Biochemist: The target is the S23 ribosomal protein from Bacteroidota: MVEKTKFKFEKLRIWQDAMNLGEQINLIADDFPKKEAYNLSSQICRAADSVALNISEGSIVQSKPEFRKFLGYSVRSLAEVVTCLYKASNRAYISDKEFEKLYDCCFKLMNMIIAFRNKI

The starting antibody Fv has heavy (HC) and light (LC) chains, each numbered sequentially: VH: QVQLVQSGAEVKKPGSSVKVSCKASGGNFGFAITHWVRQAPGQGLEWMGGIMPFMDKTDYNQRFKGRVTITADESTSTAYMELSSLRSEDTAVYYCARDSDETVAIGGFAYWGQGTLVTVSS VL: DIVMTQTPLSLSVTPGQPASISCRSSQSLLAEIGQNLLHWYLQKPGQSPQLLIYFASNRASGVPDRFSGSGSGTDFTLKISRVEAEDVGVYYCMQDLPDTATFGQGTKLEIK

Predicted structure:
Amino acid sequence: MVEKTKFKFEKLRIWQDAMNLGEQINLIADDFPKKEAYNLSSQICRAADSVALNISEGSIVQSKPEFRKFLGYSVRSLAEVVTCLYKASNRAYISDKEFEKLYDCCFKLMNMIIAFRNKI
Amino acid sequence: QVQLVQSGAEVKKPGSSVKVSCKASGGNFGFAITHWVRQAPGQGLEWMGGIMPFMDKTDYNQRFKGRVTITADESTSTAYMELSSLRSEDTAVYYCARDSDETVAIGGFAYWGQGTLVTVSS
Amino acid sequence: DIVMTQTPLSLSVTPGQPASISCRSSQSLLAEIGQNLLHWYLQKPGQSPQLLIYFASNRASGVPDRFSGSGSGTDFTLKISRVEAEDVGVYYCMQDLPDTATFGQGTKLEIK
Repeated sequence: MVEKTKFKFEKLRIWQDAMNLGEQINLIADDFPKKEAYNLSSQICRAADSVALNISEGSIVQSKPEFRKFLGYSVRSLAEVVTCLYKASNRAYISDKEFEKLYDCCFKLMNMIIAFRNKI
Repeated sequence: QVQLVQSGAEVKKPGSSVKVSCKASGGNFGFAITHWVRQAPGQGLEWMGGIMPFMDKTDYNQRFKGRVTITADESTSTAYMELSSLRSEDTAVYYCARDSDETVAIGGFAYWGQGTLVTVSS
Repeated sequence: DIVMTQTPLSLSVTPGQPASISCRSSQSLLAEIGQNLLHWYLQKPGQSPQLLIYFASNRASGVPDRFSGSGSGTDFTLKISRVEAEDVGVYYCMQDLPDTATFGQGTKLEIK
């Protein structure tokens, strides 16, 4: 399905990568034990989705200080995702390879967001 | 892979204006900042200002406020710098420079144009 | 206004010997999440400037490992462990805190 890209933030690579992270996290969290449905699964999905949501919300205001503020929120949400990934790994819900892949994805995305924020 | 190609050298009389162009290929023009930097003969680098097209906002070095206008055309991926009320001390090489796009975590001005010599003489 | 001060303004170095250039900012360049918004450029004779070091200590692509950057906050250093003939030119530090950019005065490096 082809979506018309009418909003400028849709062309931001950091937003596109944050959307992809949210989907990847949703897939792995779906396999966590049922006891986590309203705990770790809920926490990690919320944090991962917030990365893209904050990028888009900050961008639409067209204010440099406001955009910087919301990009800061995205970085904080990524830190929460990383912490939840460690918890999932410690509980053996994800493999070492899954952890390493998502950890590196979060690290790269965090550095991209910080670098972009420092420019505006 | 980002390349910046500037318009050619110009000779101008005092009191006139000059407009230098900088066409970008590659990268994400809309979300990068295009900067203008000048260098008078035998002198150091002086930042003049910069524009991020996405935000439609321009920042200027206070030293040039009122004489410099920086604009961008997203459809052609081209930035412009116009300097008015030219004086002989405005004789310099004018560079456009650009940060990396947002796909990499690199800082500073990673890409530079070839420079445009503007000579102001009677 | 942020003032960037480089020392020395000129260096003459025997090939193979080290070189060190200092850059001082009138205010801290440390961003919220620990990156220093301080970069180093080399302008070789007749060329446009080229990025050497970004965020104080990271080498740009293609820059030899004999170049290194260090420092934080207001005091920064560029070091060349063994100067080669191709290193001749003018070295600039630059800050790019939001909405602004400022270059140092430049340091001319020559071979003895």

Structural biologist: Every structure and outcome here is a computational prediction, not an assay result.

Biochemist: The first step swaps HC methionine 55 to glutamate. I claim it makes a better binder. Agree or disagree?

Structural biologist: Disagree; it's predicted to bind worse. Methionine lies against the target's Gln62, Ser63, Lys64 and Phe67, whereas the glutamate variant can't be placed reliably. A charge probably suits this partly greasy patch poorly, despite the nearby lysine.

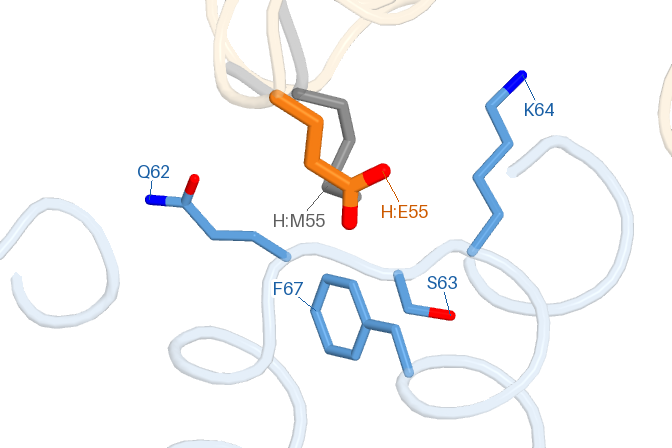
HC methionine 55 (gray) to glutamate (orange), with target Gln62, Ser63, Lys64 and Phe67 in blue. Only one of the repeated predictions is pictured each time, with dashes for its possible hydrogen bonds; the text goes by what most predictions agree on, which may be fewer bonds.

Biochemist: Your verdict on HC lysine 57 to valine: a help, a hindrance, or neither?

Structural biologist: Neither, really, by prediction. Both side chains touch target Lys64, and a new backbone hydrogen bond from HC Asp101 to target Lys119 brings no evident benefit. The starting design remains the incumbent, our best so far.

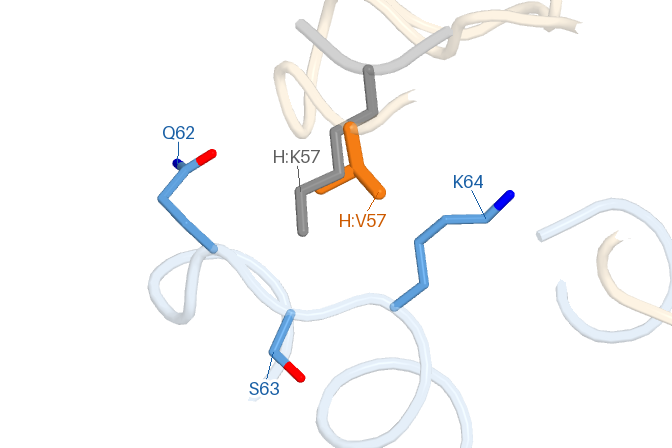
HC lysine 57 to valine, beside target Gln62, Ser63 and Lys64.

Biochemist: What affinity change is expected for HC glutamate 102 to tyrosine?

Structural biologist: A predicted decrease. Glutamate hydrogen-bonds to the backbone of target Arg13; with tyrosine, the binding geometry is uncertain. A bulky ring may be a poor substitute for a carboxylate there.

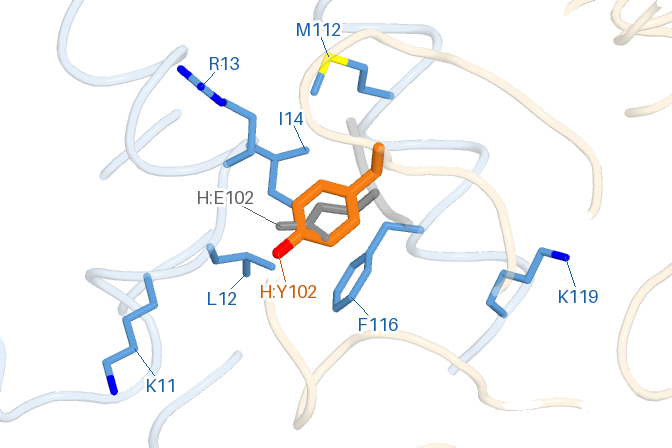
HC glutamate 102 to tyrosine, near target Leu12, Arg13, Ile14 and Phe116.

Biochemist: Suppose I say HC methionine 52 to tyrosine, together with LC glutamine 35 to glutamate, beats the incumbent.

Structural biologist: I'd disagree; modelled binding is worse. The methionine grazes target Phe116, and the glutamine hydrogen-bonds to target Asn118. The variant has no dependable structure, and neither swap can be blamed separately.

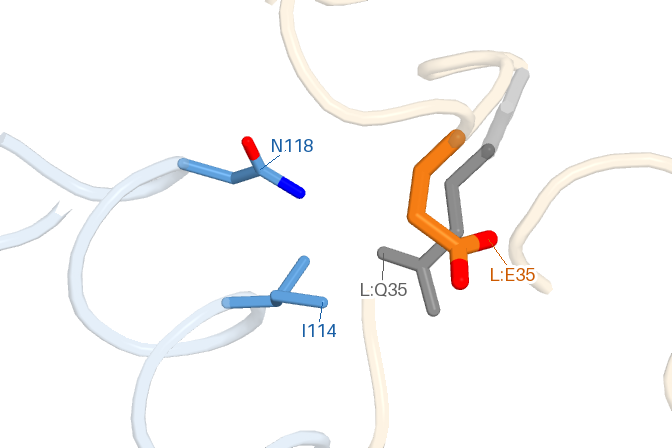
LC glutamine 35 to glutamate, with target Ile114 and Asn118.

Biochemist: Does LC proline 98 to tryptophan help, hinder, or do neither?

Structural biologist: It's predicted to hinder. Proline sits at the fringe of target Arg68, Asn118 and Ile120, and the tryptophan's placement is unresolved. The loop may need proline's compactness or rigidity.

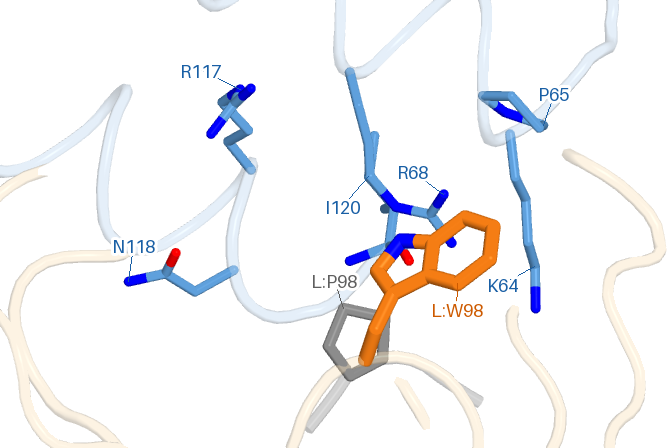
LC proline 98 to tryptophan, laid onto the earlier design's pose near target Arg68, Asn118 and Ile120.

Biochemist: What should HC methionine 55 to tryptophan do to affinity?

Structural biologist: Lower it, the prediction says. No convincing arrangement replaces methionine's contacts with target Gln62, Ser63, Lys64 and Phe67. The double ring is perhaps too large.

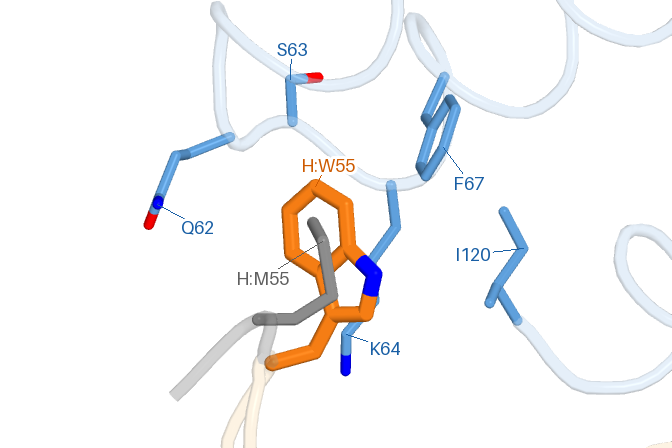
HC methionine 55 to tryptophan, among target Gln62, Lys64, Phe67 and Ile120.

Biochemist: Claim: HC methionine 55 to phenylalanine improves on the incumbent. Agreed?

Structural biologist: Agreed, it's predicted to bind better, and it becomes the incumbent. The ring keeps target Gln62, Ser63 and Lys64, trading Phe67 for Ile120. HC Phe54 also gains target Gln62 and HC Glu102 gains target Leu12, while HC Lys57 stops resting against target Lys64. A single nonpolar ring seems to fill this space well.

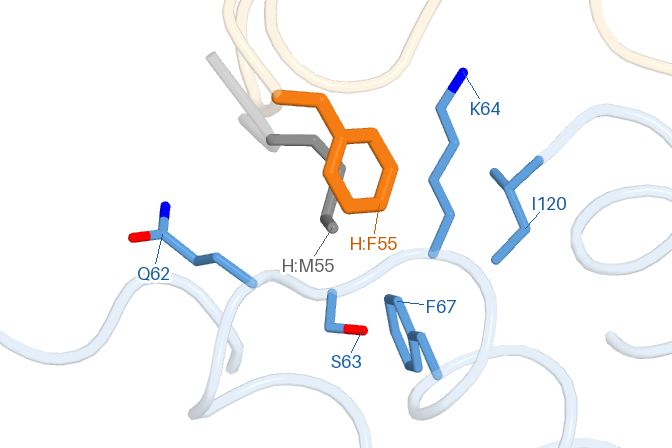
HC methionine 55 to phenylalanine, with target Gln62, Ser63, Lys64, Phe67 and Ile120.

Biochemist: How would you judge HC phenylalanine 31 to glutamine: help, hindrance, or neither?

Structural biologist: A hindrance, as modelled. Phenylalanine nestles against target Lys8, Leu12 and Phe116, with a backbone hydrogen bond to Lys119. The glutamine variant gives no trustworthy complex, plausibly because an amide can't replace that hydrophobic surface.

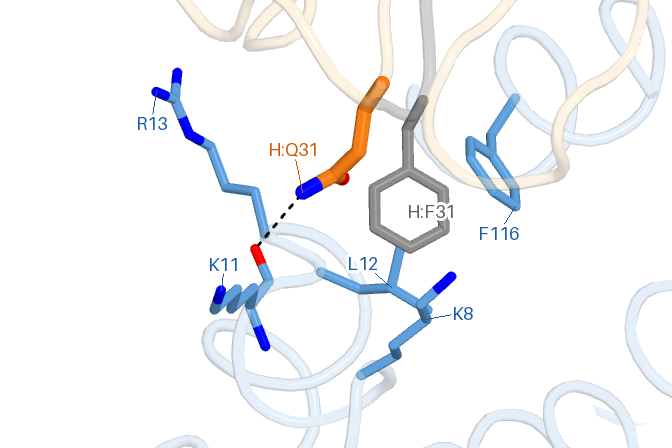
HC phenylalanine 31 to glutamine, near target Lys8, Leu12 and Phe116.

Biochemist: This step pairs HC lysine 57 to threonine with HC glutamate 102 to aspartate. What's the expected affinity change?

Structural biologist: A large predicted increase, so both swaps join the incumbent. HC Lys57 sat close to the like charge of target Lys64, which threonine only skims. HC Asp102 retains contact with target Leu12, Arg13 and Phe116, and hydrogen-bonds to the backbone of Ile14 as well as Arg13. Elsewhere, HC Met52 settles against target Phe116 and LC Pro98 against target Ile120. A better-fitting short acid and relief of repulsion could both contribute. Removing that lysine with valine made little difference earlier, but no variant isolates either of these swaps.

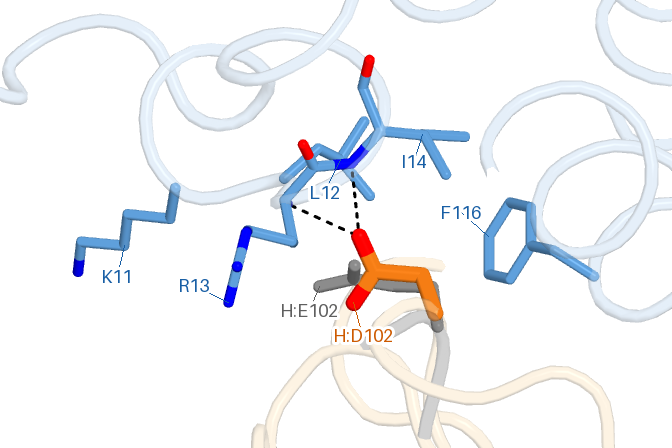
HC glutamate 102 to aspartate, with target Leu12, Arg13, Ile14 and Phe116.

Biochemist: I propose that HC phenylalanine 55 to tyrosine binds better than this incumbent. Do you agree?

Structural biologist: No, it's computed to bind worse. Phenylalanine now touches target Gln62, Ser63, Lys64, Phe67 and Ile120; tyrosine loses Ser63 and Ile120. HC Phe54 also gives up target Phe67 and its backbone hydrogen bond to target Gln62, though LC Gln35 gains a hydrogen bond to target Asn118. The added hydroxyl apparently disturbs a close fit.

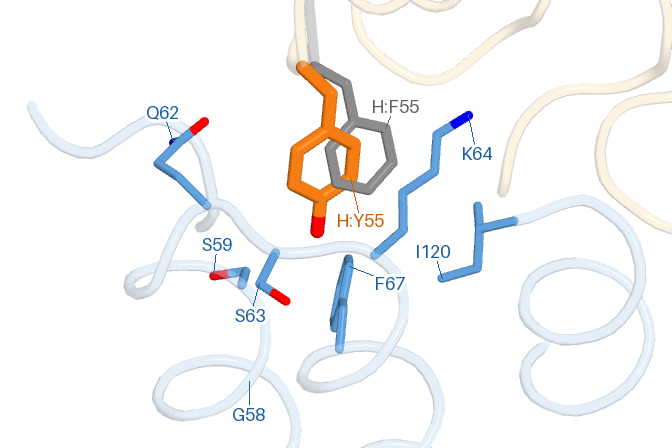
HC phenylalanine 55 to tyrosine, beside target Gln62, Ser63, Phe67 and Ile120.

Biochemist: And your verdict on LC isoleucine 33 to phenylalanine?

Structural biologist: A predicted help, giving a new incumbent. Isoleucine contacts target Ile114 and Arg117; phenylalanine keeps those and reaches Gly72 and Val75. Glycine lacks a side chain, which may leave room for a flat ring across these helices. HC Ala105 additionally meets target Met112 and LC Phe55 meets target Ala115, while HC Phe54 loses its backbone hydrogen bond to target Gln62.

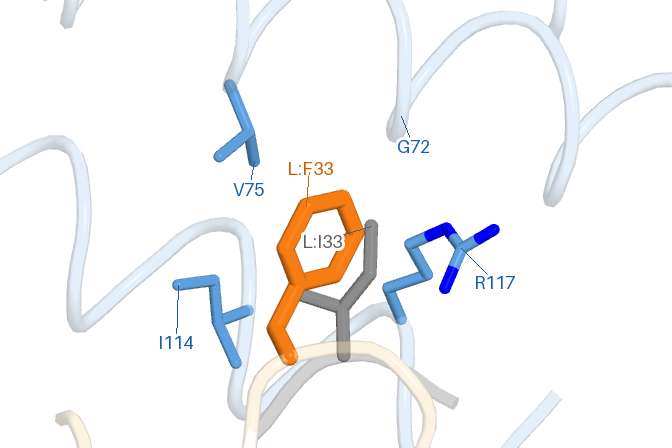
LC isoleucine 33 to phenylalanine, with target Gly72, Val75, Ile114 and Arg117.

Biochemist: How is affinity expected to shift with HC threonine 103 to serine?

Structural biologist: No predicted change to speak of, so threonine stays. Either residue leans on target Arg13, suggesting that the methyl group adds little.

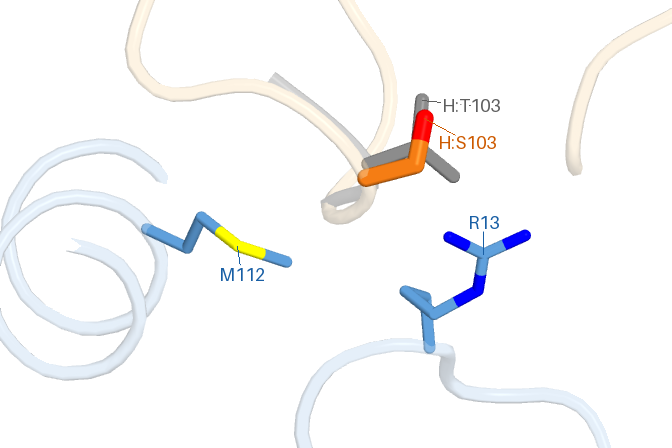
HC threonine 103 to serine, near target Arg13 and Met112.

Biochemist: Agree or disagree: HC aspartate 99 to isoleucine plus LC alanine 31 to leucine makes a better binder.

Structural biologist: Disagree; predicted binding is far worse. Isoleucine still touches target Lys119 but can't form aspartate's salt bridge. Leucine presses against target Asn118, which alanine hardly reached. HC Glu74 gains a salt bridge to target Lys8 and LC Gln35 meets target Ile114, but HC Phe54 loses target Phe67, and both HC Phe55 and LC Pro98 lose target Ile120. I suspect the broken salt bridge, although the swaps come together.

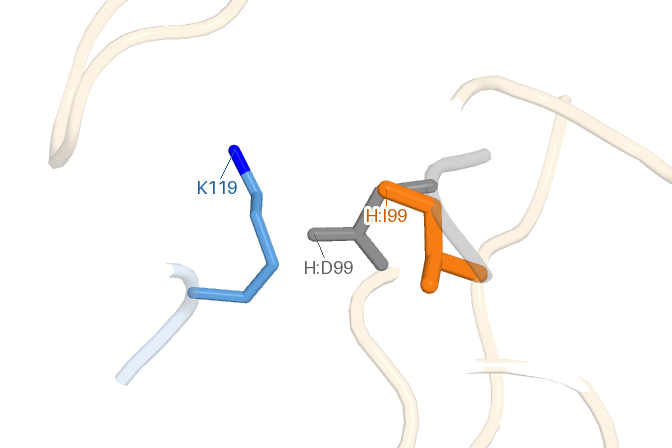
HC aspartate 99 to isoleucine, beside target Lys119.

Biochemist: Is LC proline 98 to methionine a help, a hindrance, or neither?

Structural biologist: A hindrance, by prediction. Proline rests on target Ile120, whereas methionine merely brushes Arg68. HC Asp102 also loses its packing against target Ile14, and LC Phe55 against target Ala115. As with tryptophan, a larger residue may unsettle the loop.

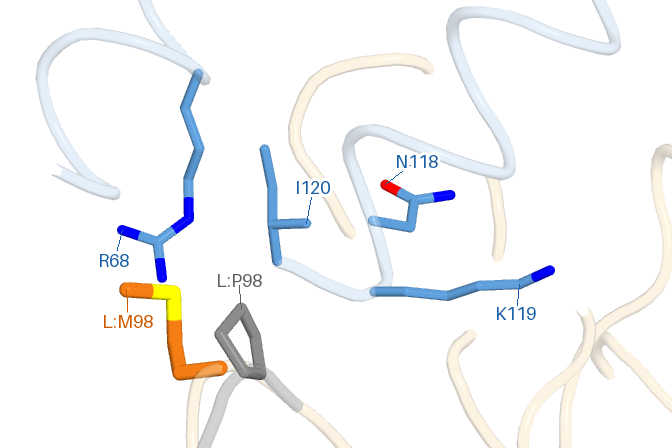
LC proline 98 to methionine, near target Arg68 and Ile120.

Biochemist: What's the expected affinity change for LC alanine 31 to tyrosine?

Structural biologist: A decrease is expected, so alanine stays. Tyrosine makes fuller contact with target Asn118, and HC Phe54 regains its backbone hydrogen bond to target Gln62. Those contacts don't explain the decline.

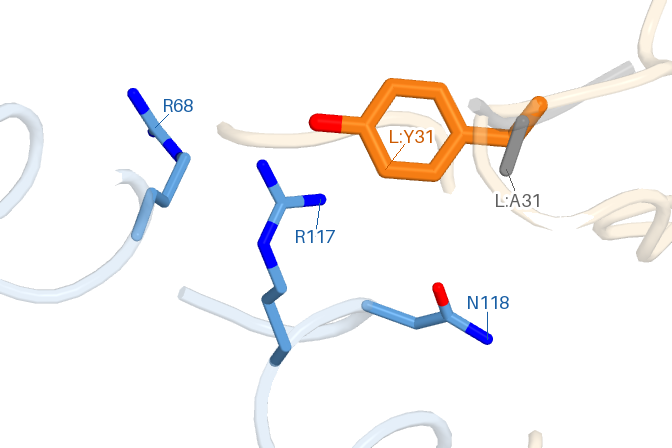
LC alanine 31 to tyrosine, with target Arg68, Arg117 and Asn118.

Biochemist: Which design comes out best overall?

Structural biologist: The one carrying HC Phe55, HC Thr57, HC Asp102 and LC Phe33: VH: QVQLVQSGAEVKKPGSSVKVSCKASGGNFGFAITHWVRQAPGQGLEWMGGIMPFFDTTDYNQRFKGRVTITADESTSTAYMELSSLRSEDTAVYYCARDSDDTVAIGGFAYWGQGTLVTVSS VL: DIVMTQTPLSLSVTPGQPASISCRSSQSLLAEFGQNLLHWYLQKPGQSPQLLIYFASNRASGVPDRFSGSGSGTDFTLKISRVEAEDVGVYYCMQDLPDTATFGQGTKLEIK

It's predicted to bind far better than the start, with a confidently modelled interface.

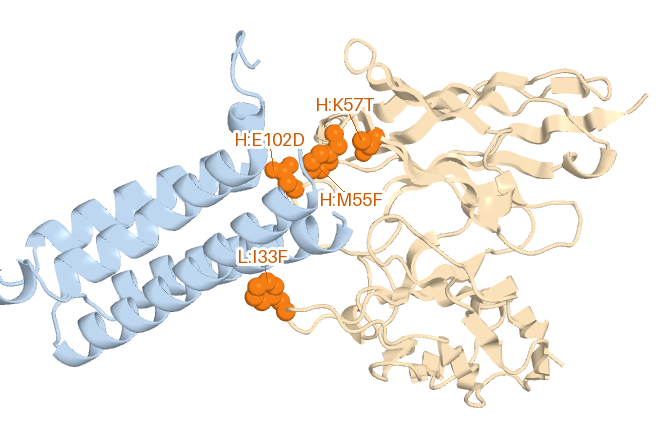
The whole final complex, target pale blue and binder pale orange, with side chains that differ from the start as orange spheres.

Biochemist: So what does this target want from a binder?

Structural biologist: The predictions favor phenylalanine on its nonpolar patches: at HC 31 against target Leu12 and Phe116, at HC 55 against target Phe67 and Ile120, and at LC 33 across target Gly72, Val75 and Ile114.

They also favor well-placed acids, with HC Asp99 pairing with target Lys119 and HC Asp102 meeting the target backbone at Arg13 and Ile14, alongside a neutral HC Thr57. The evidence for these choices comes from paired swaps. Further modelled salt bridges, never varied here, link HC Asp59 and LC Asp99 to target Lys64, and LC Glu32 to target Arg117.

Keeping LC Pro98 and a small LC Ala31 is preferred. The predictions disfavor glutamate, tyrosine or tryptophan at HC 55, glutamine at HC 31 and tyrosine at HC 102. Extra bulk appears useful only where its shape and polarity match the surface.